# Mutations in a minibinder against the putative acetyltransferase YdaF

The target was the putative ribosomal N-acetyltransferase YdaF from Oceanospirillaceae: MDNNFVTPYYAVSITTSPLRDDVMFRVMTEKVIELAADQEGFLYSEWSAEACSQLIFYWATLEQATAWMNHTMMIRTLSIGVQFWFDRYSVKLMEVQKEKVVVNGKSWQDNGRFPVIKTARGVLKLLDVSEAPLLKTYVNEQREHLVSWEPQRGEDYYSDETCRLRVKEMRRDFIEDKGCVLCLLNPEQDRMLAYSNYSQFVRGISQSCFLGYSLAEDLQGQGYMNECLEAGIHYLSKELNIDRIQACYMPRNDKSAAVLERLKFEKEGIAKHYLKINGQWEDHVLTALTLR

The starting design was a 90-residue minibinder: MKTRKELAEELRKELDEVVEKYKASEQAADIIYVLLEILERLPGEKGDKLYENIKNLLKQLKEYAEKGFANSRFIILYDEDGNMSLRKVD

The site was mostly helical, with a hydrophobic patch formed by target V23, M24, V27, M28, M73, I80, F84 and W85. Around it lay the target's charged D22, K31, E34 and R76 and polar S79 and Q83. The binder faced it mainly with helix 2, assisted by strand 1. All structures and binding effects here were computed, not measured in a laboratory.

1. The predicted binding outcome for I38V+L42T, compared with the starting parent sequence, was a loss. Binder I38, in helix 2, had nestled among target M24, V27, M28 and W85, while L42 in the following loop covered target V23. The variant could not be placed reliably, plausibly because both replacements offered the patch less hydrophobic surface.

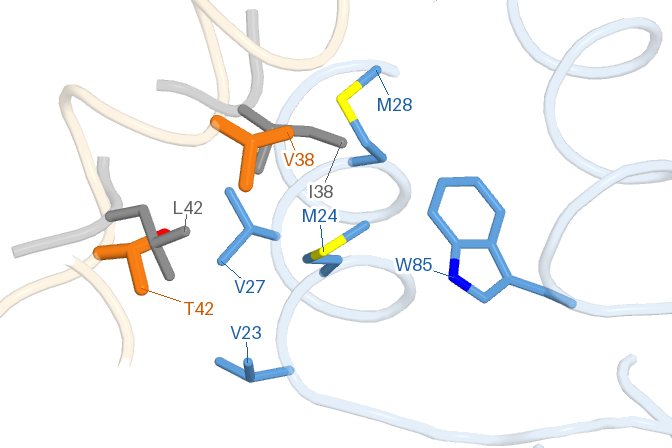
I38V+L42T beside target V23, M24, V27, M28 and W85, with old side chains gray, new ones orange and target residues blue. Throughout, dashed lines are the polar contacts of just the one model drawn; the discussion ignores those that don't recur across predictions.

2. For V34W+I76S, the model expected binding to fall. Binder V34, in helix 2, had sat against target M28, R76 and I80. On strand 1, I76 had touched target Q83 and F84 and made a backbone hydrogen bond to Q83. No convincing complex emerged. Tryptophan may have been too bulky, or serine too small and polar to preserve the strand's packing.

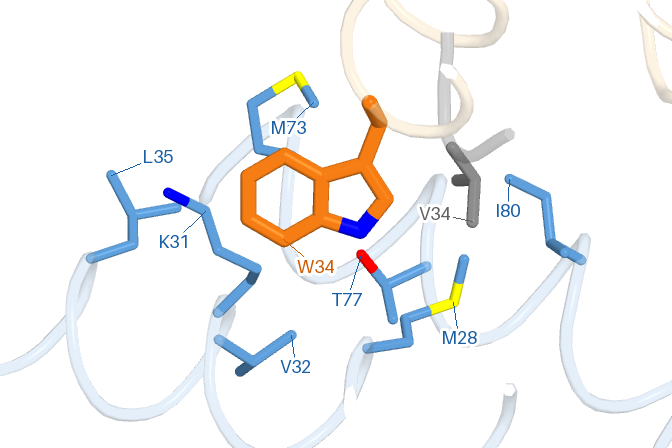
V34W among target M28, M73, T77 and I80.

3. Against the parent sequence, the R41F variant lost on predicted affinity. Binder R41, in helix 2, had lain along target V27 and K31 and formed a salt bridge with target E34. Phenylalanine left the binding mode uncertain, suggesting that the bridge was worth the cost of a positive charge near target K31.

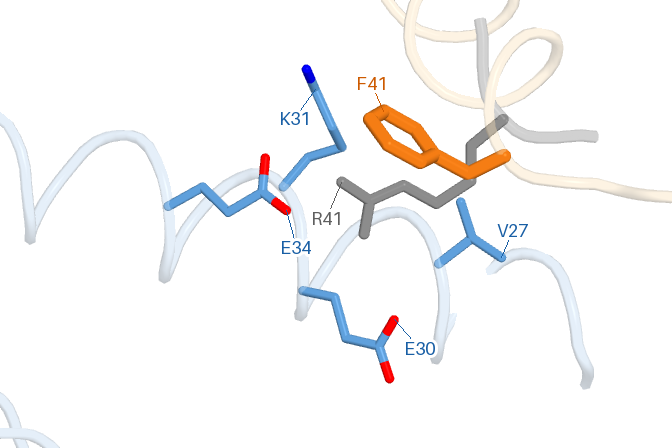
R41F beside target V27, K31 and E34.

4. The computed outcome for D30S+Y33R, relative to the parent sequence, was a loss. Both helix 2 residues had leaned on target R76, with binder D30 also pairing with its charge. The variant had no dependable placement. Removing an acid and adding an arginine probably made this stretch less welcoming to the target's arginine.

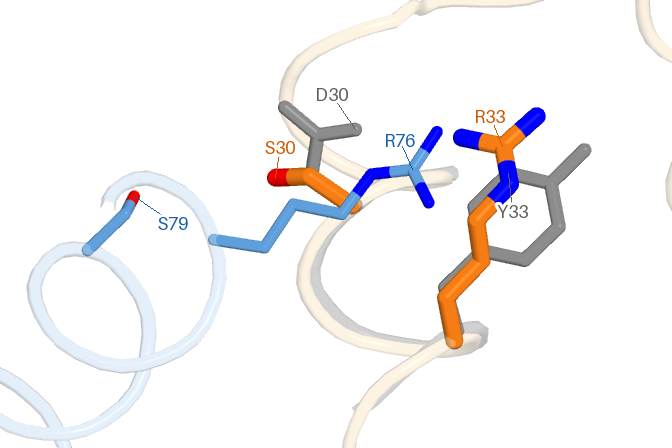
D30S+Y33R, overlaid on the parent's pose, near target R76 and S79.

5. For R41M+I75T, binding was expected to weaken. Methionine could mimic the aliphatic stem of binder R41, but not its salt bridge to target E34, and the complex was poorly defined. Binder I75, on strand 1, had only grazed target Q83, so the missing charge seemed the likelier cause, in keeping with R41F.

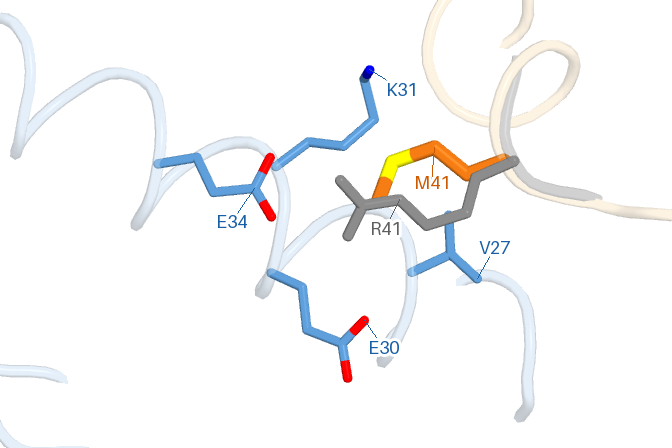
R41M, overlaid on the parent's pose, near target V27, K31 and E34.

6. Against the parent sequence, Y33N+I38G lost on modelled affinity. It removed both the ring that had rested on target R76 and the side chain that had reached target M24, V27, M28 and W85. No reliable geometry remained to inspect. Glycine could have left a cavity and also loosened helix 2.

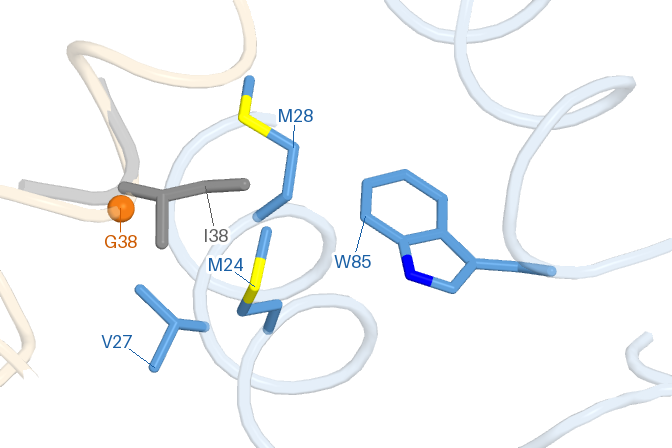
I38G, overlaid on the parent's pose, facing target M24, V27, M28 and W85.

7. The predicted outcome for E37A+K46R was a loss relative to the parent sequence. Binder E37, in helix 2, had contacted target M28, K31 and M73, forming a salt bridge with the lysine, whereas K46 in helix 3 only brushed target V23. The variant's position was unresolved. Alanine presumably lacked the reach for those contacts, though the arginine may have contributed.

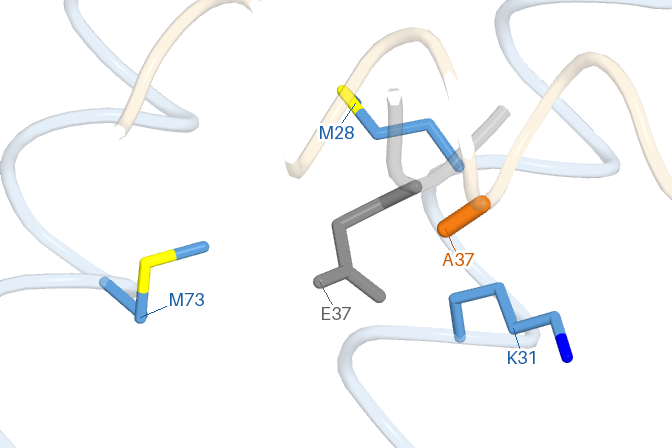
E37A beside target M28, K31 and M73.

8. For I38L+R41E, the model expected binding to drop. It offered no trustworthy arrangement of the two chains. Glutamate at binder position 41 might have attracted target K31, but it put an acid where arginine had paired with target E34. Leucine also changed the shape presented to target M24, V27, M28 and W85, so either mutation could have been responsible.

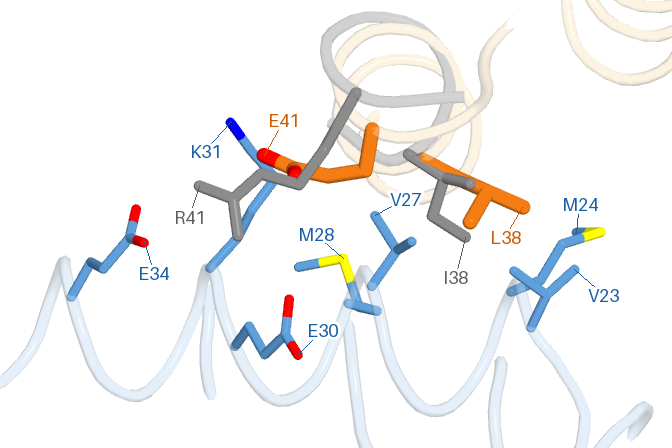
I38L+R41E, overlaid on the parent's pose, near target M24, V27, M28, K31 and E34.

9. Against the parent sequence, D30K+E40A lost on computed affinity. These helix 2 acids had formed salt bridges with target R76 and K31, respectively, and the variant found no clear docking position. Lysine may have added repulsion from target R76 to the cost of losing those pairings.

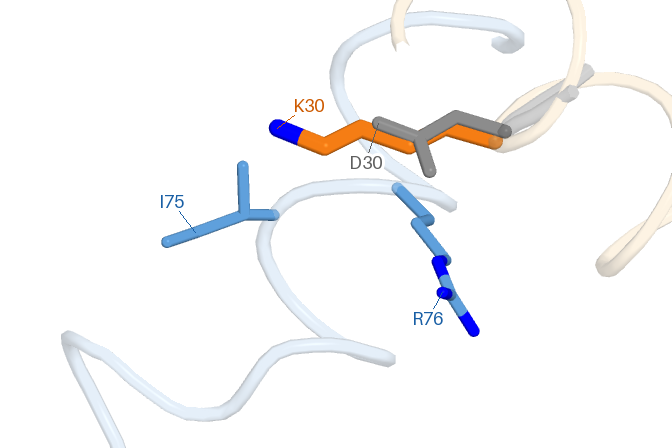
D30K, overlaid on the parent's pose, beside target I75 and R76.

10. The modelled outcome for V34I+L35A, compared with the parent sequence, was a loss. These helix 2 neighbours had both met target I80, with binder V34 also touching target M28 and R76. The new contacts could not be established. Isoleucine may have crowded a snug spot, or alanine may have left target I80 less covered.

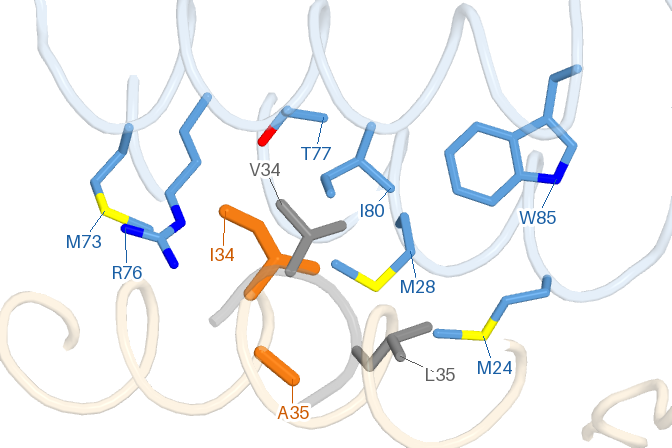
V34I+L35A near target M28, R76, I80 and W85.

11. For E37M+Y78R, the model expected binding to rise. Binder M37 gave up the salt bridge to target K31 and contact with M28, but lay against target K31, V32 and M73, while binder V34 picked up target T77. On strand 1, Y78 had rested on target F84, whereas R78 found no lasting partner. A long nonpolar side chain plausibly suited position 37, although neither mutation was tested alone. Both were carried forward.

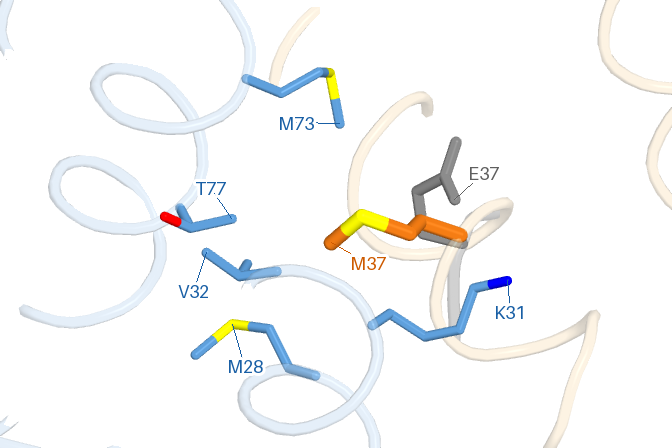
E37M among target M28, K31, V32 and M73.

12. Against the new parent sequence, I31H won on predicted affinity by a wide margin. In helix 2, isoleucine had touched only target I80. Histidine kept that contact, and also packed against and hydrogen-bonded to target S79, apparently suiting this polar edge of the patch. Elsewhere, binder R78 gained a salt bridge to target D22 and a hydrogen bond to the backbone of target F84, and binder M84 on strand 2 met target M24. The benefit may therefore have been partly indirect. I31H was retained.

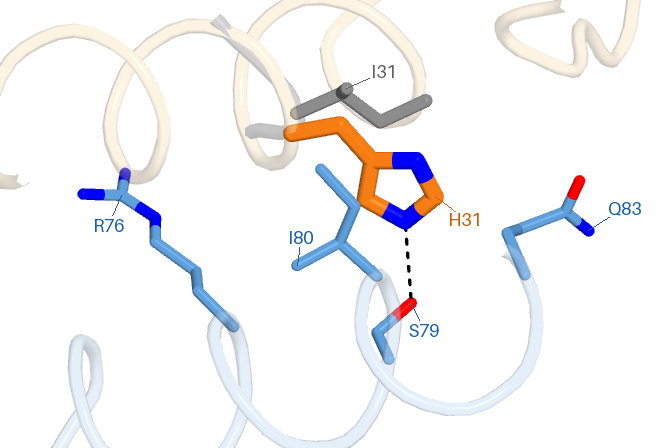
I31H beside target S79, I80 and Q83.

13. The predicted outcome for V18L+K46E, relative to the parent sequence, was a gain. Binder position 18, in helix 1, made no persistent target contact with either side chain. Binder K46 had by now settled against target V23, which E46 only skimmed, and binder R78 lost its hydrogen bond to the backbone of target F84. These contacts did not explain the improvement. Both mutations joined the parent sequence.

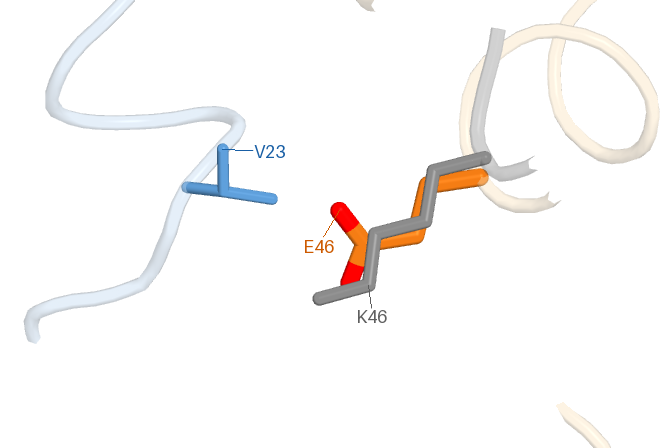
K46E near target V23.

14. For I75V, the model expected binding to hold about level. Either side chain on strand 1 rested against target Q83, so isoleucine's extra carbon appeared to add little. The parent sequence kept I75.

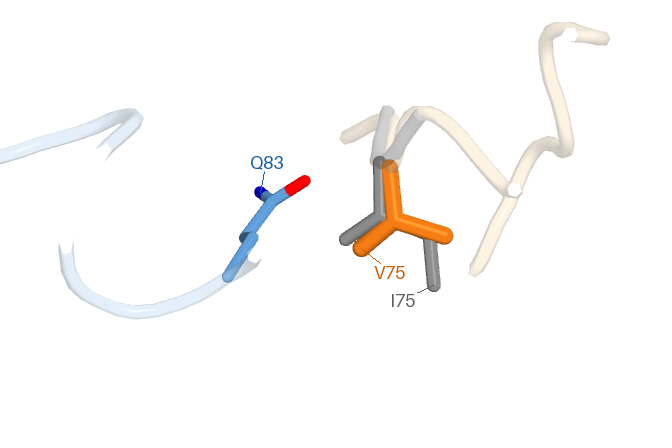
I75V beside target Q83.

15. Against the parent sequence, V34E+I38V lost heavily on predicted affinity. Binder E34 formed a salt bridge with target K31 and still touched R76, but gave up valine's contacts with target M28, T77 and I80. Binder V38 kept target V27 and M28 but fell short of M24 and W85. Binder Y33 also left target R76, and binder E40 lost its own bridge to target K31. The new charge pair seemed merely to replace an old one while hydrophobic packing was sacrificed.

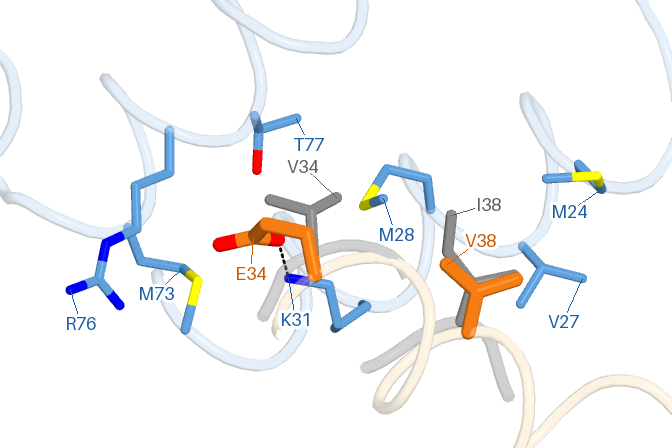
V34E+I38V among target M24, V27, M28, K31 and R76.

16. The computed outcome for H31I+V34L, compared with the parent sequence, was a large loss. Binder H31 had been hydrogen-bonding to target S79 and Q83, and isoleucine kept only the contact with target I80. Binder L34 reached target M73 in place of T77, while binder Y33, L35 and M37 came away from target R76, I80 and M73, respectively. Reversing I31H probably accounted for much of the loss, and the larger leucine may also have displaced the helix.

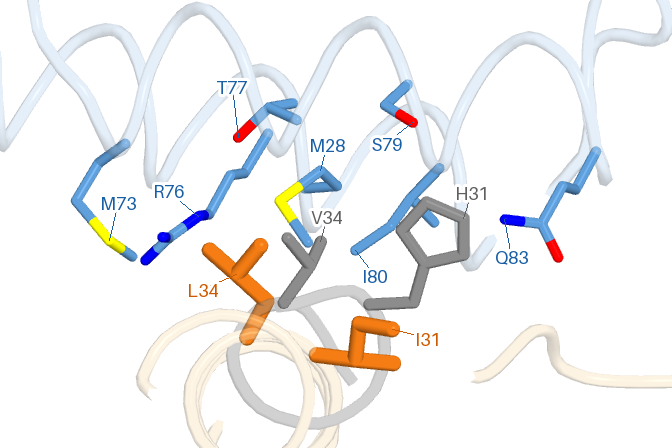
H31I+V34L near target M28, M73, R76, S79, I80 and Q83.

The best design was variant 13, which carried V18L+I31H+E37M+K46E+Y78R and was predicted to bind far better than the start, with a confidently modelled interface: MKTRKELAEELRKELDELVEKYKASEQAADHIYVLLMILERLPGEEGDKLYENIKNLLKQLKEYAEKGFANSRFIILRDEDGNMSLRKVD

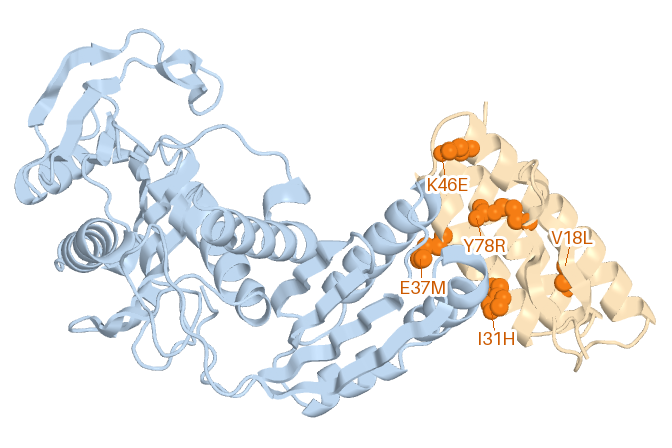
The final complex, with the target pale blue, the binder pale orange and side chains that differ from the start as orange spheres.

The predictions favored a binder helix with a closely fitted hydrophobic centre: small V34 against target M28, T77 and I80, L35 beside target I80, and I38 reaching target M24 and W85. The clearest single preference was for histidine at binder position 31, where it could both cover target I80 and hydrogen-bond to target S79 and Q83. Binder M37, against target K31 and M73, was favored together with R78, which eventually paired with target D22. Binder L18 and E46 were likewise favored as a pair, for no evident reason at the interface.

Around that centre, the favored designs kept complementary charges, with binder D30 opposite target R76, E40 opposite target K31 and R41 opposite target E34. They also kept binder Y33 on target R76, L42 on target V23 and the backbone hydrogen bond from I76 to target Q83, while binder position 75 accepted isoleucine or valine. The predictions argued against enlarging or charging binder position 34, shrinking or reshaping position 38, and removing the charges at 30, 40 and 41. Apart from R41F, those warnings came from paired mutations, so the cost of each individual change remained uncertain.